# Mutating a minibinder against a streptococcal dehydrogenase

The target, a dehydrogenase from Streptococcus: MRRLLSTMIKCNQDLPKNSLVVDMTLEKAAQLYENQVLTDTQHFRKIRLSESGLTLEVRFLKKQPVQWLSESTNSNQLEEKANKFLANDDQTINISQAAFAQFLEDTGDQNPIHREAPYVLPGAFLLEQVSDRLAIDYRRLHLRFYAPAVLDRTIQLMVKGRAIGLFQAGKLVAKGDYDHDGYLYCCRP

The starting binder, 65 residues long: FYDVDIDKVKATDEERKQYKKVRKAYNKLNAPPSAEEVEFEGKILSYEEFMDKNVDFLQKVYAKQ

Here is the predicted structure of the unmutated complex.
């Protein structure tokens, strides 16, 4: 996984320094693809690449939203949503500064938002954290990111059926899903 | 993109009306499972088409808080 993520970062060094991952889809035993830009628009780039039996699709937002670190108006709403989601199997993810620093070193991620306070966690790091904690050997894992998660606060991982939620301090960070019956066939028997 | 109380923002009535339309479609696009298309203003738009059309407007609204 980390070599695939490193290739993702190295092949997209032309993106603005404050770009972000919006969503990621990881598929196991997928058809192998050359590194390819699927879409490239004013605000977004979507890529697909494969390595070692893994295929990754990533969508980047080219410019950090102005309101990125604003917390004043939404914290109570996010806490309420998190509480409604916490009714199922959940885990607490504790991220050490050392594990985060090792991820940045191993992938070569130089994006300043990960290296300056409040130290925004990479979407790829969160994808890896979720992947390591799923009880079922998945074939496809998808996350879409809605808000930044930062270092030094715990993350709540919630799984309900095939649905995935990530929360930090009551704030929705990401939603997604997984599939263990093969890739891209959501209606396979 | 977090939701805001548009009635508390220094916005025109047209900006508030537009925000409500954009927010409704944004929430549908980003509901689990995540969608790749959404209906907006009578058209089916891809994720990138919808977001490229509306990201600058959303950022202007946030700047007025």
């Amino acid at each position: 996984m980390r070599r695939l993520l490193s290739t993702m970062i190295k092949c997209n060094q032309d993106l603005p320094k404050n770009s972000l991952v919006v969503d990621m889809t990881l598929e196991k035993a997928a058809q192998l693809y050359e590194n390819q830009v699927l879409t490239d628009t004013q605000h977004f780039r979507k890529i697909r690449l494969s390595e070692s039996g893994l295929t990754l699709e990533v969508r980047f937002l080219k410019k950090q939203p102005v309101q990125w670190l604003s917390e004043s108006t939404n914290s109570n709403q996010l806490e309420e949503k998190a509480n409604k989601f916490l009714a199922n199997d959940d885990q607490t993810i504790n991220i050490s500064q050392a594990a985060f620093a090792q991820f940045l070193e191993d992938t070569g991620d130089q994006n300043p938002i990960h290296r300056e306070a409040p130290y925004v966690l990479p979407g790829a790091f969160l994808l890896e954290q979720v992947s390591d904690r799923l009880a079922i050997d998945y074939r496809r894992l998808h996350l879409r990111f809605y808000a930044p998660a930062v270092l030094d606060r715990t993350i709540q991982l919630m799984v309900k059926g095939r649905a995935i939620g990530l929360f930090q301090a009551g704030k929705l960070v990401a939603k997604g899903d997984y599939d263990h019956d093969g890739y891209l066939y959501c209606c396979r028997p | 993109f977090y939701d805001v109380d548009i009635d508390k923002v220094k916005a025109t009535d047209e900006e508030r009306k537009q925000y409500k339309k954009v927010r409704k479609a944004y929430n549908k696009l980003n509901a689990p499972p995540s969608a790749e298309e959404v209906e907006f203003e009578g058209k089916i738009l891809s994720y990138e088409e919808f977001m490229d059309k509306n990201v600058d407007f959303l950022q202007k609204v946030y700047a007025k808080q």

The target site spans several strands and their neighbouring loops. It offers nonpolar side chains such as Phe44, Pro65 and Val66 alongside charged ones such as Asp23, Lys46, Arg59 and Arg144. Every structure and effect on binding here comes from computation, not experiment. Each mutant is made from the best design so far, called the parent sequence.

## D3S

Consider D3S, in a binder loop. The starting design has no reliable placement on the target, so Asp3 has no assignable contacts. Does serine raise, lower or preserve binding?

Prediction: It roughly preserves it. Placement stays uncertain without this negative charge, and the mutation is not kept.

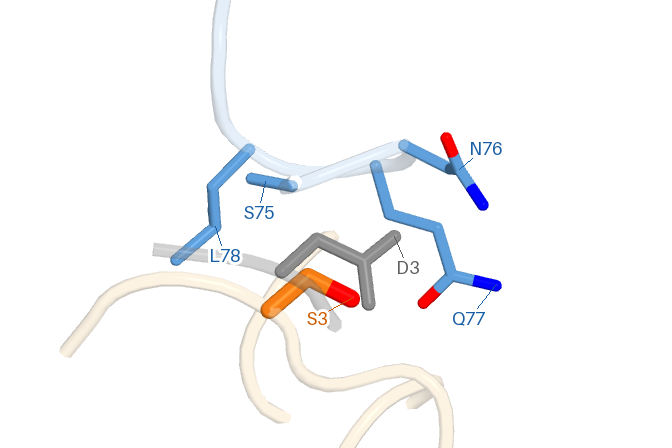
D3S, with the old side chain gray, the new one orange, and target Ser75, Asn76, Gln77 and Leu78 blue. These views use one predicted model apiece and draw its polar contacts as dashes; only those that persist from model to model count as bonds in the text.

## V22L

Val22 lies in helix 1 of the still unplaced binder. What is the net effect of lengthening it to leucine?

Prediction: A large gain in binding. Leu22 makes no lasting target contact, so the benefit may be indirect: leucine favors helices more than valine does and could steady the fold. This mutant becomes the parent sequence.

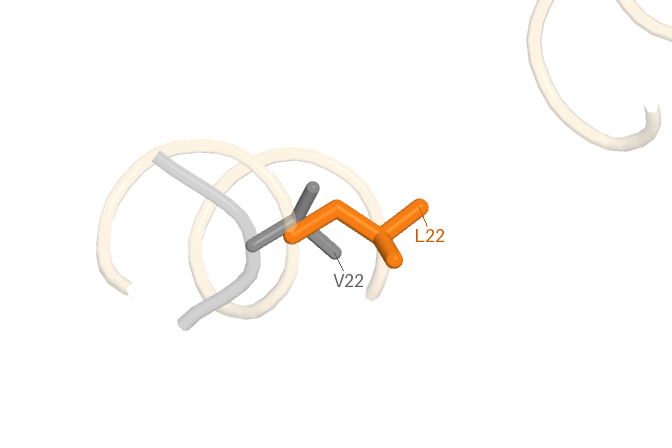
V22L, with no target residue close enough to draw.

## Y2F

Suppose the binder's Tyr2, a loop residue without a consistent target contact, loses its hydroxyl. What happens to binding?

Prediction: It probably weakens greatly. The Phe2 mutant cannot be placed reliably, which the contacts do not explain.

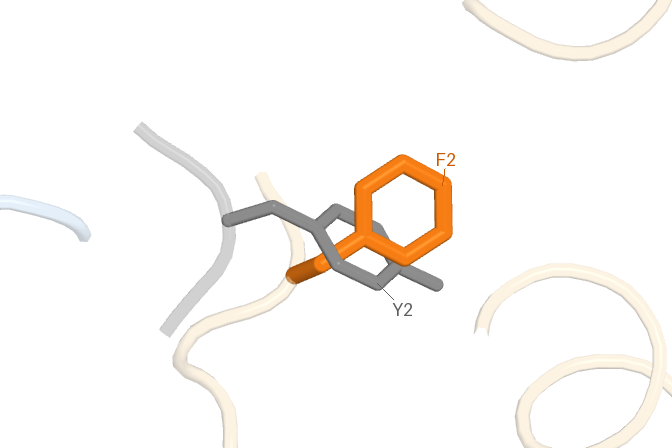
Y2F laid onto the parent's pose, with no target residue within drawing range.

## E36D

The binder's loop residue Glu36 forms salt bridges with target Arg59 and Arg144, near the like-charged Asp23. How would you summarise the consequence of shortening it?

Prediction: Reduced binding. Asp36 keeps both bridges, but the binder shifts. Its Phe1 leaves target Leu61 and Trp68, and its Leu29 loses a backbone hydrogen bond to Arg144, while its Tyr2 meets target Leu20, Ala147 and Pro148. The shorter acid may preserve its bridges at the expense of fit elsewhere.

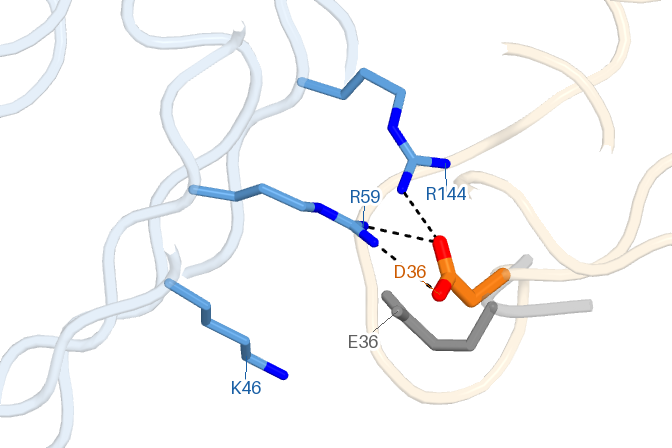
E36D with target Lys46, Arg59 and Arg144.

## Y2F, K20R and E49K

Consider Y2F with K20R in helix 1 and E49K in helix 2. None of the original residues consistently touches the target. Does binding rise, fall or hold?

Prediction: It falls steeply. No dependable binding arrangement emerges. Y2F alone does the same, so the other mutations' effects remain unclear.

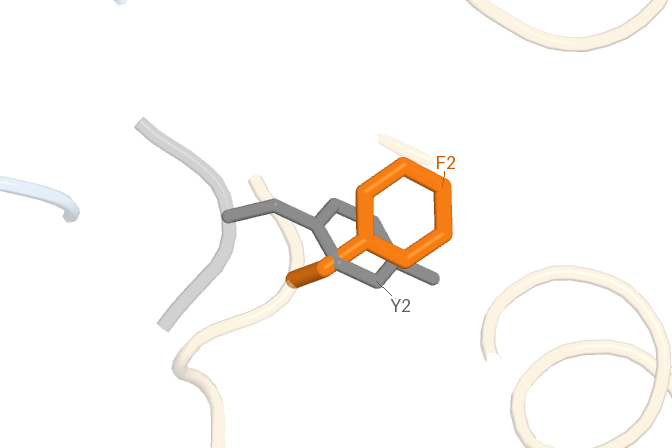
Y2F from this triple mutant, laid onto the parent's pose, with no target residue near enough to show.

## Y2F, K20R and P32D

The binder's Tyr2 and Lys20 lack steady target partners, while its loop residue Pro32 grazes target Lys175. What is the net effect of mutating all three?

Prediction: A large gain in binding. Phe2 and Arg20 find no steady partners here, and Asp32 only brushes target Arg144. Elsewhere, binder Asn30 gains a backbone hydrogen bond to Lys175, Ser34 hydrogen-bonds to target Asp177, and Tyr62 moves from target Gln67 to Val66. Binder Leu29 loses its bond to Arg144.

Replacing proline may let the loop settle differently, but no mutant isolates P32D. All three mutations enter the parent sequence.

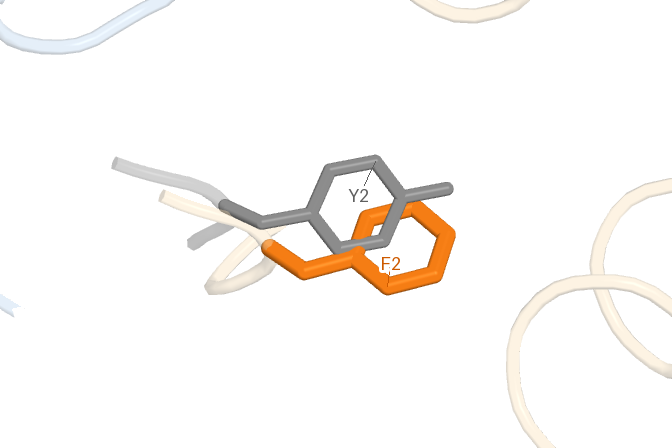
Y2F from this combination, with no target residue close enough to draw.

## F57L

Suppose Phe57, in binder helix 2 and without a stable target contact, becomes leucine. What happens to binding?

Prediction: It likely improves. Leu57 has no stable contact either, and binder Asp56 loses a hydrogen bond to target Gln42. The contacts do not explain the gain, though better packing within the binder might. F57L is carried forward.

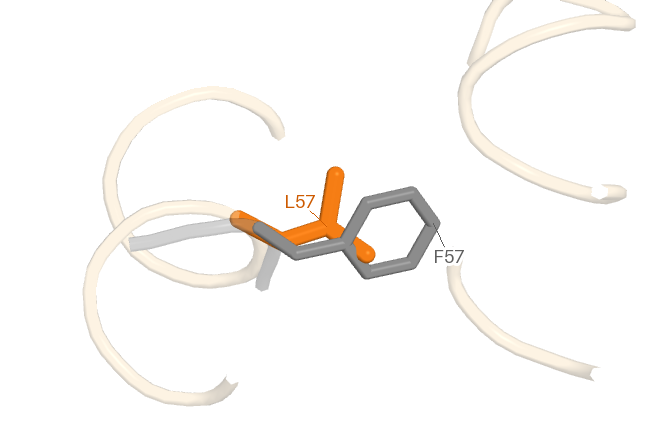
F57L, with no target residue within drawing range.

## L58Y

Leu58, in binder helix 2, rests against target Pro65 and Val66. How would you sum up the effect of tyrosine here?

Prediction: Greatly reduced binding. Tyr58 merely skims target Gln67, and binder Phe1 loses its packing against Leu20, Ala147 and Pro148. The larger, polar-tipped ring probably fits this nonpolar loop poorly.

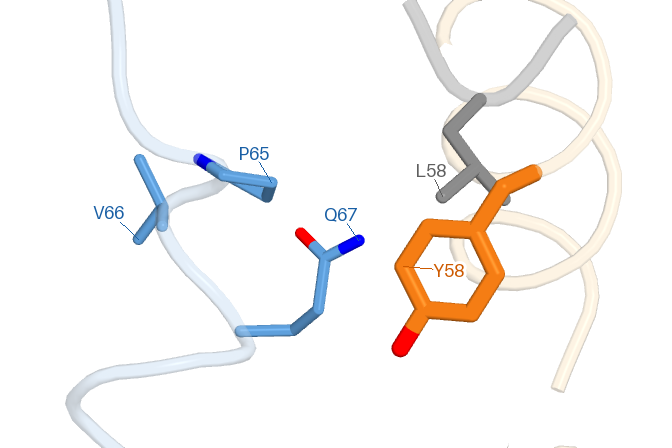
L58Y with target Pro65, Val66 and Gln67.

## L22V, R23K and K28V

Consider mutating Leu22, Arg23 and Lys28 in binder helix 1, none of which steadily engages the target. Does this raise, lower or preserve binding?

Prediction: It lowers it sharply. The replacements make no steady contacts either, yet the interface rearranges. Binder Asn30 and Ala31 gain backbone hydrogen bonds, while Phe1 leaves target Leu20, Val22 and Pro148. Two branched valines may unsettle the helix, consistent with V22L, but no single mutation can be blamed.

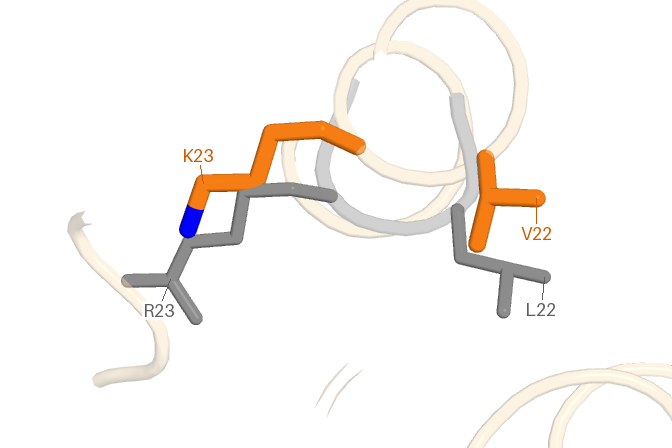
R23K and L22V, with no target residue near enough to show.

## Y47V

Tyr47, in binder helix 2, lies against target Phe44, Arg59 and Arg144. What is the net effect of substituting valine?

Prediction: A large loss of binding. Val47 reaches only Arg59. Binder Glu48 picks up target Lys46, but Pro33 and Ser34 lose their contacts with target Lys175, Gly176 and Asp177. A broad ring probably covers the phenylalanine and flat arginine groups as valine cannot.

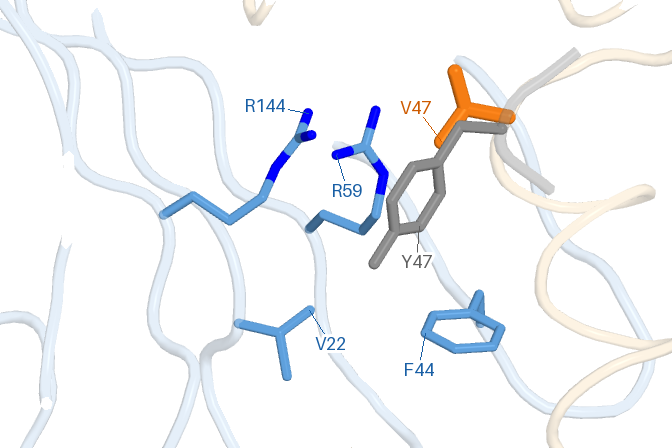
Y47V with target Val22, Phe44, Arg59 and Arg144.

## E48D

Glu48, in binder helix 2, contacts target Thr39, Thr41 and Phe44 and forms a salt bridge with Arg59. Suppose it shortens to aspartate: what happens to binding?

Prediction: Probably little change. Asp48 retains the bridge and the Phe44 packing and hydrogen-bonds to Thr39, which apparently suffices. The parent sequence keeps Glu48.

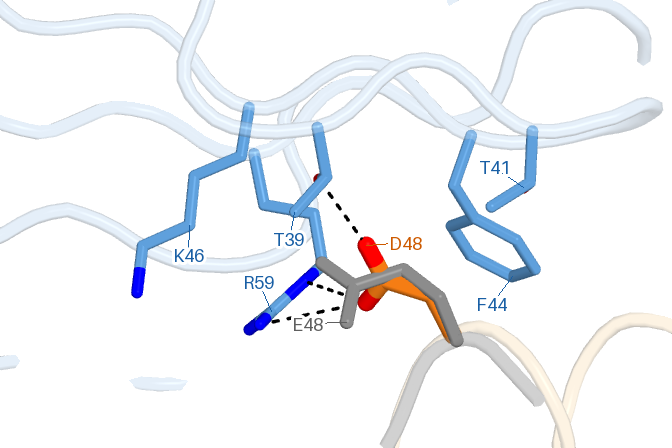
E48D with target Thr39, Thr41, Phe44, Lys46 and Arg59.

## E48V

The same Glu48 supplies both packing and a countercharge for target Arg59. How would you summarise the consequence of valine here?

Prediction: Greatly reduced binding. The binder no longer has a reliable placement. Losing the salt bridge is a plausible cause, perhaps compounded by valine's poor fit in a helix.

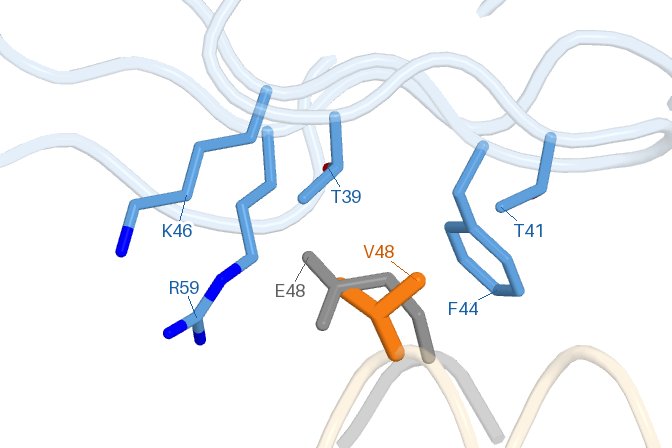
E48V with target Thr39, Thr41, Phe44, Lys46 and Arg59.

## E36D, Q59E and Y62L

Binder Glu36 now pairs with target Lys46, Arg59 and Arg144. In helix 2, Gln59 rests on target Pro65 and Tyr62 on Val66. Consider changing all three: does binding rise, fall or hold?

Prediction: It falls. Asp36 keeps the bridges and Leu62 still meets Val66, but Glu59 only grazes target His43 and Pro65, while binder Val55 gains contact with Pro65. E36D is unfavorable alone in an earlier parent and may contribute again.

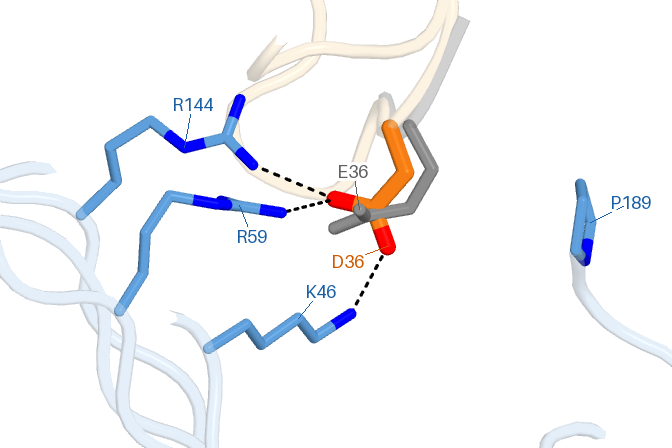
E36D with target Lys46, Arg59, Arg144 and Pro189.

## V55K

Val55, in binder helix 2, sits against target His43 and Phe44. What is the net effect of lysine here?

Prediction: A large loss of binding. No trustworthy arrangement remains, probably because a long, charged side chain suits this aromatic patch poorly.

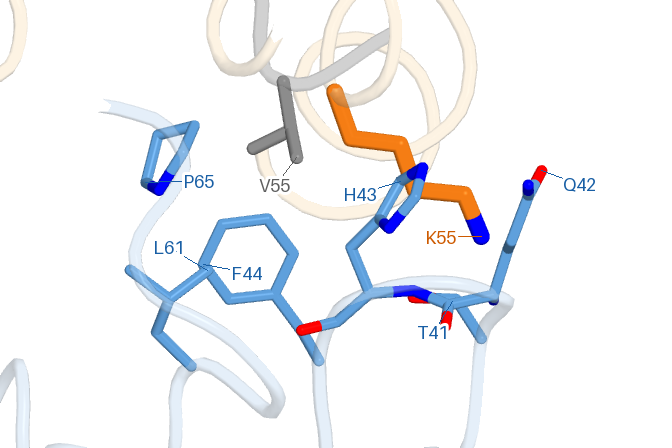
V55K laid onto the parent's pose, with target Thr41, Gln42, His43, Phe44, Leu61 and Pro65.

## E48N

Suppose binder Glu48, the salt-bridge partner of target Arg59, becomes asparagine. What happens to binding?

Prediction: It probably weakens greatly. Asn48 makes only a hydrogen bond to Arg59, and binder Phe1 trades target Leu20, Ala147 and Pro148 for Leu61. Since similarly sized aspartate is tolerated, the missing charge is the likely cause.

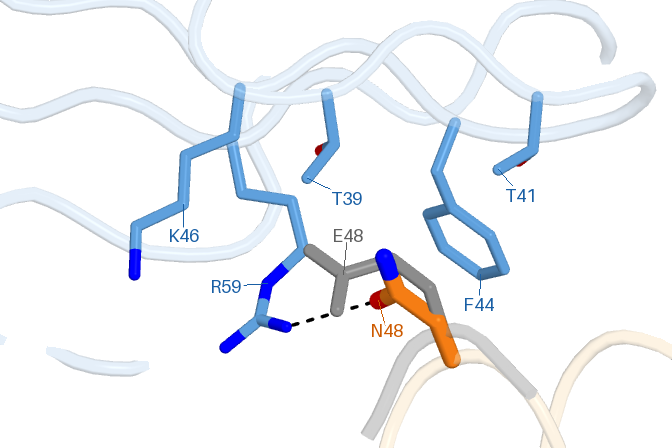
E48N with target Thr39, Thr41, Phe44, Lys46 and Arg59.

## What this target wants

The best design carries Y2F, K20R, V22L, P32D and F57L, and its predicted binding is far better than that of the start.

Its sequence: FFDVDIDKVKATDEERKQYRKLRKAYNKLNADPSAEEVEFEGKILSYEEFMDKNVDLLQKVYAKQ

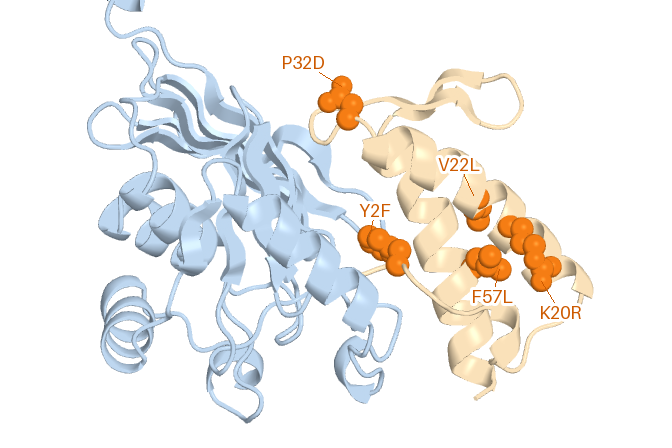
The final complex, with the target pale blue, the binder pale orange and the changed side chains as orange spheres.

The predictions favor acids facing the target's basic residues. At binder position 36, glutamate is preferred to aspartate for pairing with Lys46, Arg59 and Arg144. At position 48, either acid serves target Arg59, whereas neutral valine and asparagine fare badly.

They also favor well-matched packing along binder helix 2: aromatic Tyr47 on target Phe44 and the arginines, compact nonpolar Val55 on His43 and Phe44, and aliphatic Leu58 on Pro65 and Val66. A small side chain at 47, lysine at 55 and a bulky ring at 58 appear best avoided.

In the final model, binder Phe1 lies against target Leu20, Val22 and residues 145 to 148, a patch it partly loses in several poorer mutants. Binder Phe2 reaches Leu61 and Pro65, and binder residues 30 and 33 to 35 supply hydrogen bonds, mostly through the backbone. Away from direct contact, the predictions favor leucine at binder positions 22 and 57, possibly because it supports the fold that presents this interface.